The target was the cell division protein BolA from Alteromonadales: MDLEQIKQLLNDSLDLSDIQVKAEGSHLEIVAVSESFAGQRSLKRQQAIYAPLMDMIADGTIHAVAIKAFTEEEYRKHKLLNF

The starting binder was a 121-residue nanobody: QVQLVESGGGMVQPGGSLRLSCAASGFTFEKSAFSWVRRAPGKGPEWVSTIGWDNSEKSYAESVEGRFTISRDNAKNTLYLQMNSLKPEDTALYYCAKIEEPSENETKMYWGQGTQVTVSS

This is the structural model for those sequences.
Amino acid sequence: MDLEQIKQLLNDSLDLSDIQVKAEGSHLEIVAVSESFAGQRSLKRQQAIYAPLMDMIADGTIHAVAIKAFTEEEYRKHKLLNF
Amino acid sequence: QVQLVESGGGMVQPGGSLRLSCAASGFTFEKSAFSWVRRAPGKGPEWVSTIGWDNSEKSYAESVEGRFTISRDNAKNTLYLQMNSLKPEDTALYYCAKIEEPSENETKMYWGQGTQVTVSS
């Protein structure tokens, strides 16, 4: 699994201010930060992030995706609370 | 290993019905929540329905409410989607997903490969 390719896919599809991607086999972990998430419920944020990955989900490259989706303000607070 | 295998797709005429199945293994089925998500040709994914683990709290997208019914059979480790009054716009690849919420801002989804539903006259 090519993590830089996944980051590029996500950056091309979303207006992200920060992106972190980790993988273990076919399990992907994503932290995404975007002001575009403001006012969106978790379901909408999740859909925006996994939408560019659906071809990789369909062909079995990605089996599981863990997603944390923040606005910049939420992420700043998250970092302060989770040292 | 979490494994989800969808089946029951096919071709039907408008107004027809299909029942999709999602056979699950590798985890405690009765303690898990599940969703159906679909992707139409040339479109992004669309959430269809979710069923909770305890006493089957169910929710539906507005576009399918009243026509689709999500259900589960814990004895068979199987999730179902009963689709009635099908329309051409329901044509899509339908995915089963296991949902976990390990923390407040985090959702983890485990995916199957999908089953194709085609509604055409």

The site combined a target strand, Ala64 to Phe70, with a helical surface that included Gln46, Tyr50 and Met54. The binder's CDR3 loop ran along the strand, with Thr107 and Met109 forming backbone hydrogen bonds to target Ile67 and Val65, while its framework covered the helical surface. Residues are numbered sequentially along each chain, without an antibody scheme.

All structures and binding outcomes here were computed, and none was measured. Each trial changed the best binder so far, called the parent.

## Trial 1: Positions 105, 109 and 110

N105L+M109H+Y110N changed three CDR3 residues: Asn105, Met109 and Tyr110, which rested on target Phe70, Tyr50 and Ala64, respectively. Predicted affinity fell sharply relative to the parent. The variant could not be placed reliably on the target, perhaps because two largely hydrophobic contacts had been handed to polar side chains.

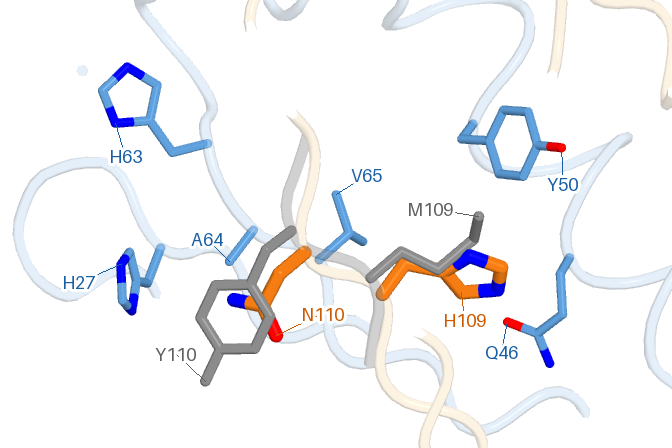
M109H+Y110N near target Tyr50, Ala64 and Val65, with old side chains gray, new ones orange and target residues blue. Dashes in these pictures mark polar contacts in a single prediction; the text counts only contacts that most of the models share.

## Trial 2: Two phenylalanines

N105F+T107F replaced Asn105, beside target Phe70, and Thr107, against target Gln46. The predicted effect was to weaken binding. Binder Phe105 gained a backbone hydrogen bond with target Ala69 and touched Phe70 and Glu74, while binder Phe107 kept threonine's contacts. A bulky ring may have suited the polar surroundings of position 107 poorly, though the changes were not separated.

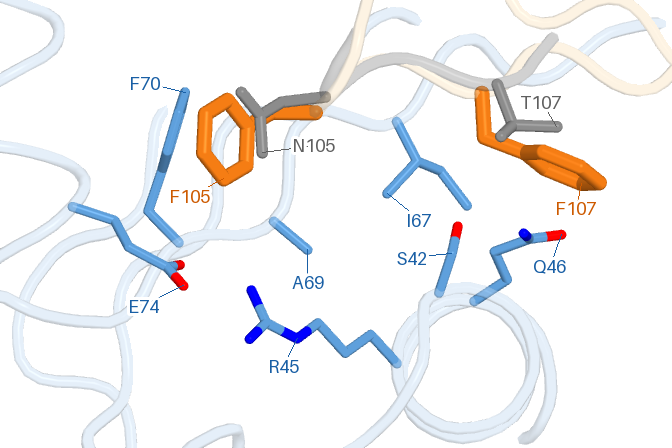
N105F+T107F near target Gln46, Ala69, Phe70 and Glu74.

## Trial 3: Tyrosine and threonine

N105Y+K108T changed Asn105 again, at target Phe70, along with Lys108, which lay on target Ala66. Computed affinity improved over the parent, and this variant took its place.

Binder Tyr105 formed a backbone hydrogen bond with target Ala69 and lay against Phe70 and Glu74. Binder Thr108 stayed on target Ala66. The ring plausibly anchored a longer strand pairing, and threonine's branched side chain favors an extended backbone, so either could have helped.

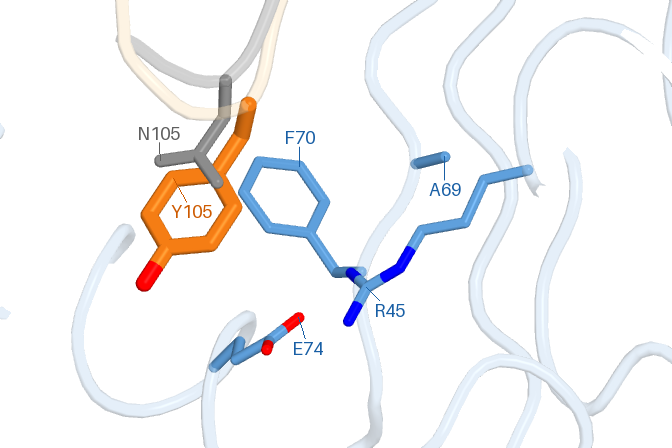
N105Y near target Ala69, Phe70 and Glu74.

## Trial 4: Prolines around position 107

E106P+T107Q+T108P altered three neighbors. Glu106 and Thr108 touched target Lys68 and Ala66, and Thr107 now also hydrogen-bonded to target Ser42. The changes were expected to leave the binder far less able to bind. No dependable pose emerged. Proline restricts the backbone and lacks an amide hydrogen, so two of them may have disrupted the strand pairing.

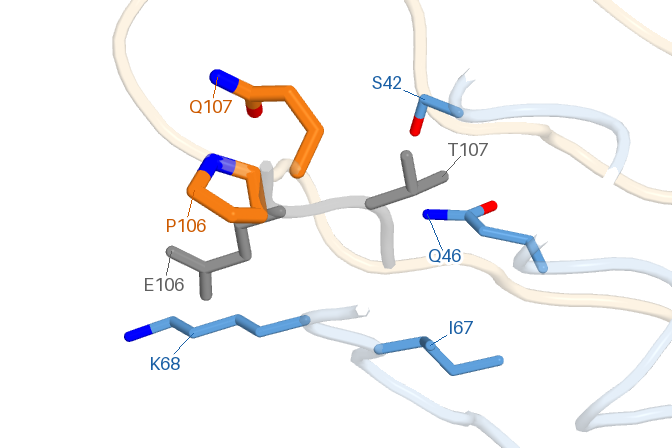
E106P+T107Q near target Ser42, Gln46, Ile67 and Lys68.

## Trial 5: A methyl and a hydroxyl

T107S+Y110F took a methyl group from Thr107, beside target Ser42 and Gln46, and a hydroxyl from Tyr110, on target Ala64. Modelled with the target, the variant seemed a much weaker binder. Ser107 hydrogen-bonded to target Gln46 in place of Ser42, and binder Phe110 still touched target Ala64. Such small shifts did not explain so large a loss.

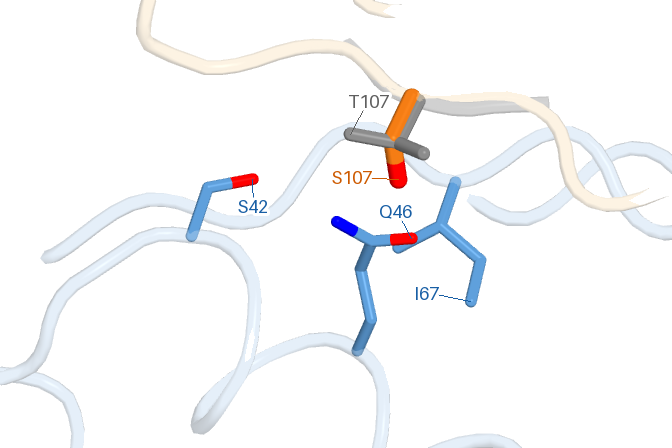
T107S near target Ser42, Gln46 and Ile67.

## Trial 6: Asparagine and isoleucine

T107N+M109I changed the residues paired with target Ile67 and Val65, whose side chains met target Gln46 and Tyr50. The variant was predicted to bind far more weakly than the parent. Both backbone bonds survived, Asn107 hydrogen-bonded to target Ser42 and Gln46, and binder Ile109 touched target Gln46 and Tyr50. These contacts offered no clear cause.

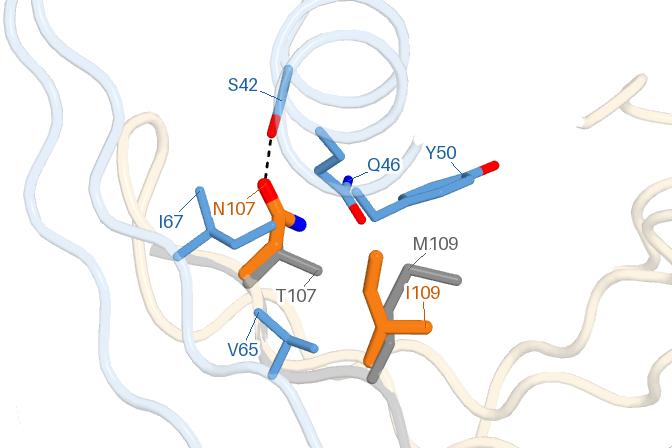
T107N+M109I near target Ser42, Gln46 and Tyr50.

## Trial 7: Moving a glutamate

K31S+E106G+T107E replaced Lys31 in CDR1, which had no lasting target contact, Glu106, on target Lys68, and Thr107, at target Ser42 and Gln46. Predicted affinity increased, making this the new parent.

Three hydrogen bonds involving backbone atoms appeared, linking binder Gly106, Glu107 and Trp47 to target Ser42, Gln46 and Gln47, respectively. The pairing with target Ile67 held. Glycine's flexibility may have let the loop settle against the helix, but no single change could be credited.

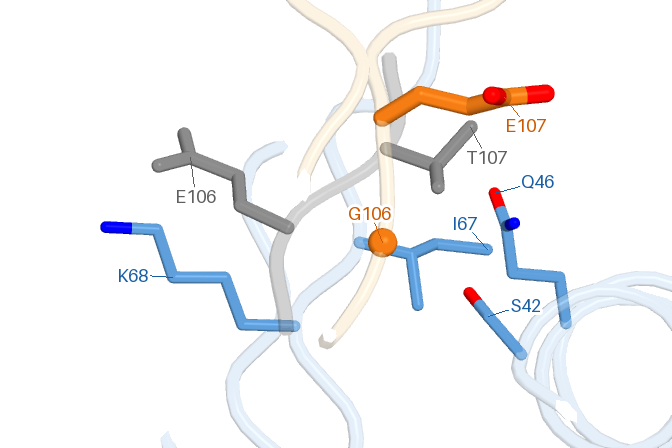
E106G+T107E near target Ser42, Gln46, Ile67 and Lys68.

## Trial 8: Two hydroxyl groups

Y105F+T108V made nonpolar counterparts of Tyr105, on target Phe70 and Glu74, and Thr108, on target Ala66. The computed effect was to weaken binding greatly, and the pose became uncertain. Since both shapes were nearly preserved, one or both hydroxyls may have mattered, although neither had shown a hydrogen bond to the target.

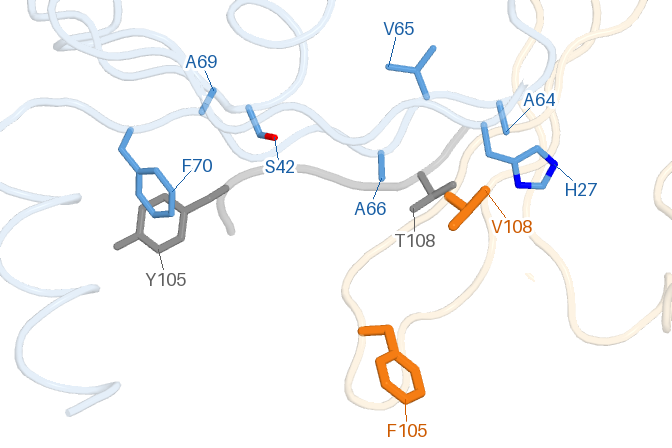
Y105F+T108V laid onto the parent's pose, near target Ala66, Ala69 and Phe70.

## Trial 9: Aromatics early in CDR3

I99F+E101Y+E107Q changed Ile99 and Glu101, neither in steady contact with the target, and Glu107, at target Gln46 and Ile67. Modelled affinity was greatly diminished versus the parent.

Binder Gln107 kept both partners, and the new rings found none. Elsewhere, binder Val2 lost target His63 and binder Trp47 lost target Leu43 and Gln47, while binder Tyr95 and Gln113 gained contacts. The changes may have reshaped the loop and tilted the framework.

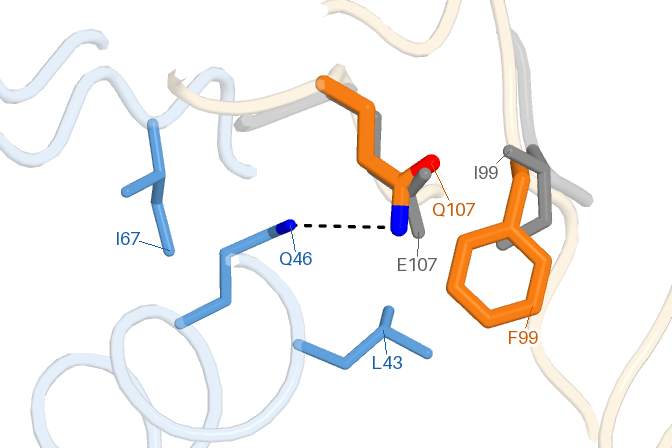
I99F+E107Q with target Leu43, Gln46 and Ile67.

## Trial 10: Two glutamines and a threonine

G106Q+E107Q+Y110T replaced Gly106 and Glu107, hydrogen-bonded to target Ser42 and Gln46, and Tyr110, then against target His27 and Ala64. The variant was predicted to be much less able to bind. It had no trustworthy pose, possibly because it had lost glycine's flexibility, the negative charge or the aromatic ring.

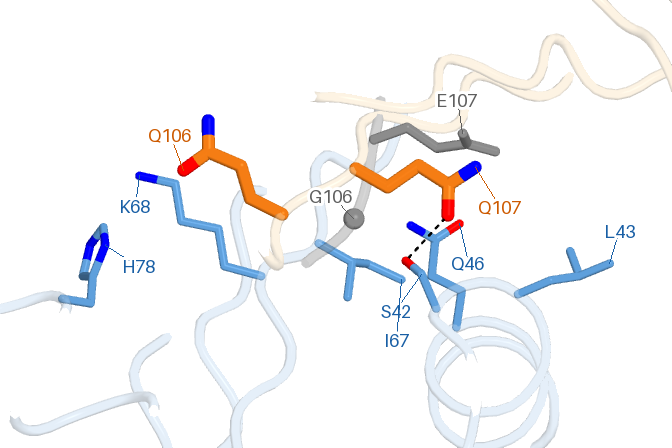
G106Q+E107Q near target Ser42, Gln46 and Ile67.

## Trial 11: Smaller side chains

E104G+Y105G+T108S trimmed Glu104, which grazed target Ser42, Tyr105, on target Phe70 and Glu74, and Thr108, on target Ala66. In the model, this appeared to be a far weaker binder. Its placement was unresolved. Consecutive glycines probably loosened the loop while also removing the tyrosine's packing.

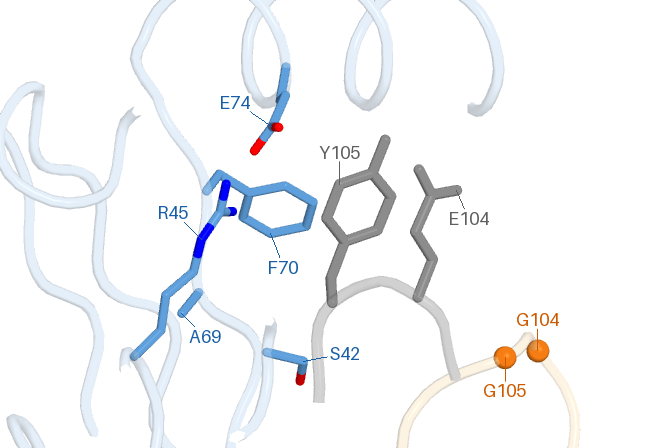
E104G+Y105G laid onto the parent's pose, near target Ser42, Phe70 and Glu74.

## Trial 12: Larger side chains

Y105W+G106M+T108W enlarged the binder residues at target Phe70, Ser42 and Ala66, respectively. Much weaker binding than the parent's was expected. No convincing complex formed in the model, perhaps because so much added bulk could not fit along the target strand.

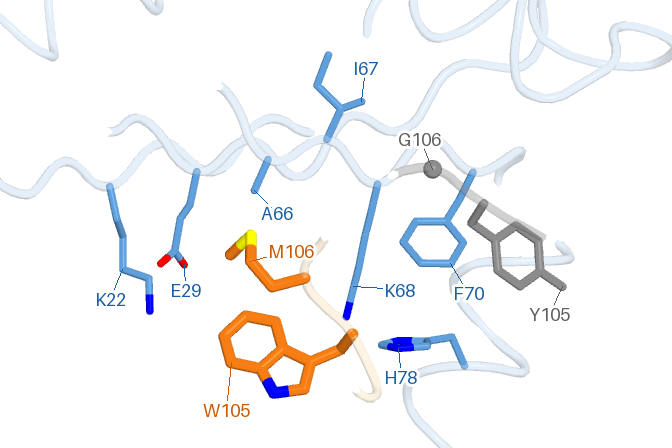
Y105W+G106M laid onto the parent's pose, with target Ala66, Lys68 and Phe70.

## Trial 13: Proline and phenylalanine

G106P+T108F replaced Gly106, hydrogen-bonded to target Ser42, and Thr108, on target Ala66. Computed affinity dropped steeply relative to the parent. The binding pose was again uncertain. Proline may have ruled out a backbone shape open to glycine, although the new ring could also have interfered.

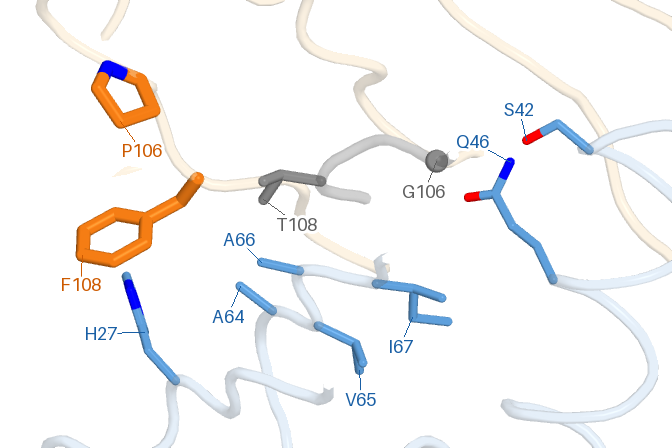
G106P+T108F laid onto the parent's pose, near target Ser42, Gln46 and Ala66.

## Trial 14: The edge of the interface

S103I+E104K changed Ser103 and Glu104, both of which only brushed target Ser42. The predicted effect was a severe weakening of binding.

Binder Ile103 skimmed target Lys68, and binder Lys104 had no steady partner. The hydrogen bonds gained in trial 7 disappeared, though binder Pro45 picked one up with target Gln47. Reversing a charge may have been unfavorable at a site containing the target's positive Arg45 and Lys68.

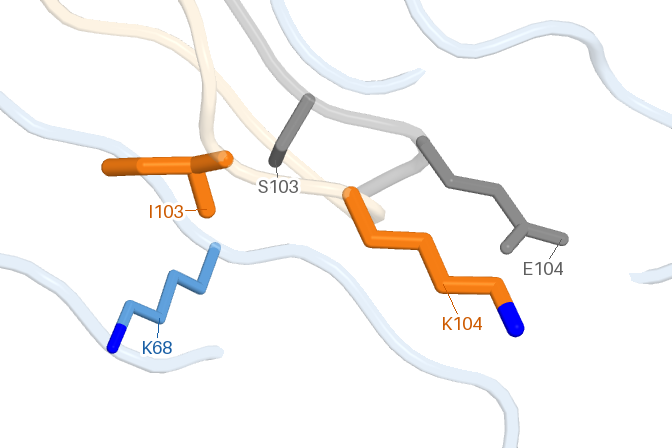
S103I+E104K with target Lys68.

## Trial 15: A change in each loop

A33S+W53A+P102I altered Ala33 in CDR1, Trp53 in CDR2 and Pro102 in CDR3, none of which consistently touched the target. Predicted affinity improved over the parent, and all three changes were carried forward.

Binder Ile102 now reached target Ala66, plausibly adding hydrophobic cover to the strand, though the other changes may have helped indirectly. The hydrogen bonds from binder Gly106 and Glu107 to target Ser42 and Gln46 vanished, suggesting that they were dispensable.

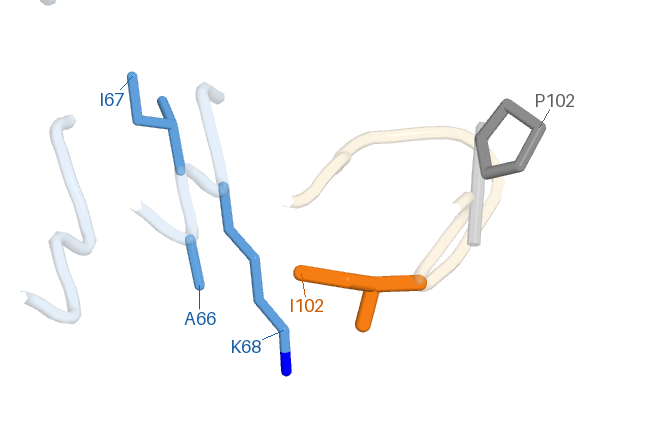
P102I near target Ala66, Ile67 and Lys68, with the old binder laid onto the new pose.

## Trial 16: Tryptophan and asparagine

Y105W+T108N replaced Tyr105, at target Ala69, Phe70 and Glu74, and Thr108, on target Ala66. The changes were predicted to leave the binder less able to bind. Trp105 kept tyrosine's contacts, and Asn108 added a hydrogen bond to the backbone of target Ala66. The contacts did not explain the decline, though asparagine generally suits strands less well than threonine.

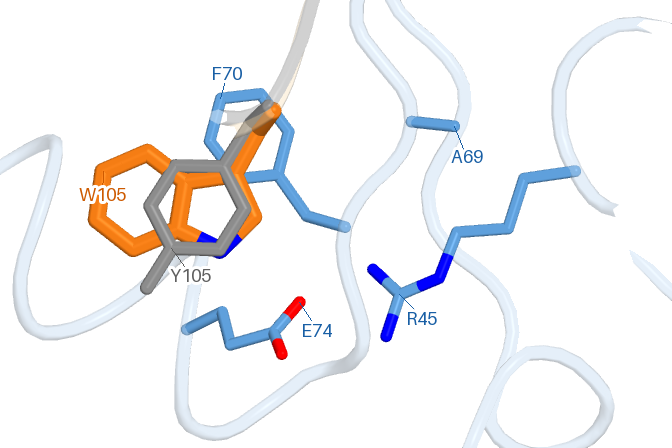
Y105W near target Ala69, Phe70 and Glu74.

## Trial 17: Methionine and serine

T108M+Y110S changed the binder residues lying on target Ala66 and Ala64. Modelled in the complex, the variant seemed a weaker binder. Met108 still touched target Ala66, but binder Ile102 no longer did, and binder Ser110 hardly reached target His63 and Ala64. Methionine may have displaced the isoleucine, while serine was probably too small to replace a ring.

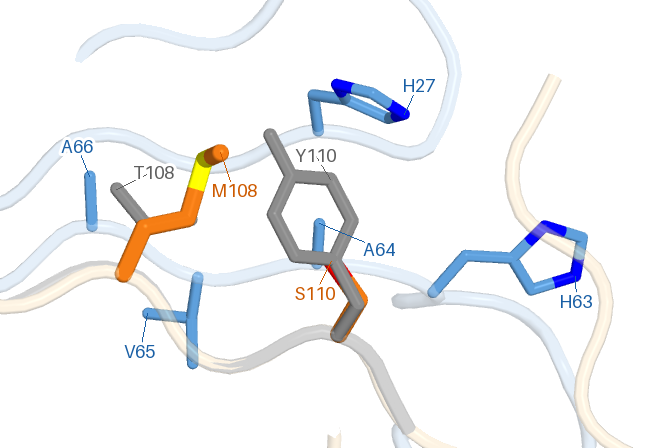
T108M+Y110S near target His63, Ala64 and Ala66.

## What this target wants from a binder

The best design came from trial 15: QVQLVESGGGMVQPGGSLRLSCAASGFTFESSSFSWVRRAPGKGPEWVSTIGADNSEKSYAESVEGRFTISRDNAKNTLYLQMNSLKPEDTALYYCAKIEEISEYGETMYWGQGTQVTVSS

It carried K31S+A33S+W53A+P102I+N105Y+E106G+T107E+K108T. Its interface was modelled with confidence, and its predicted binding was far better than the starting binder's.

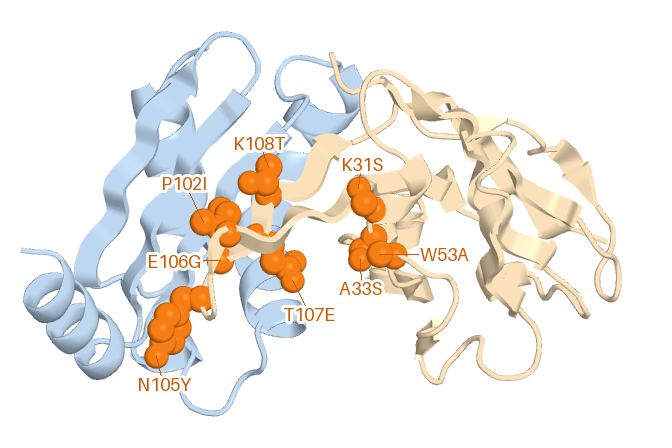
The final complex, with the target pale blue, the binder pale orange and side chains that differ from the start as orange spheres.

The predictions favored an extended CDR3, with the backbones of binder residues 105, 107, 109 and the adjoining 111 paired to target Ala69, Ile67, Val65 and His63. Hydrophobic framework residues Val37, Pro45, Trp47, Tyr95 and Trp111 covered the helical surface around target Leu43, Tyr50 and Met54, and binder Arg39 formed a salt bridge with target Asp55. These framework positions were never varied.

Along the binder's loop, the preferred combination was tyrosine at 105 against target Phe70, flexible glycine at 106 and glutamate at 107 beside target Gln46. Compact threonine at 108 shared target Ala66 with hydrophobic isoleucine at 102, while methionine at 109 and tyrosine at 110 covered target Tyr50 and Ala64. Because changes always came in groups, each individual preference remained an inference.

The predictions disfavored variants with proline in the paired stretch, bulk at 106 or 108, lysine at 104, or replacements for binder Tyr105, Met109 or Tyr110. Extra hydrogen bonds alone were a poor guide to predicted affinity.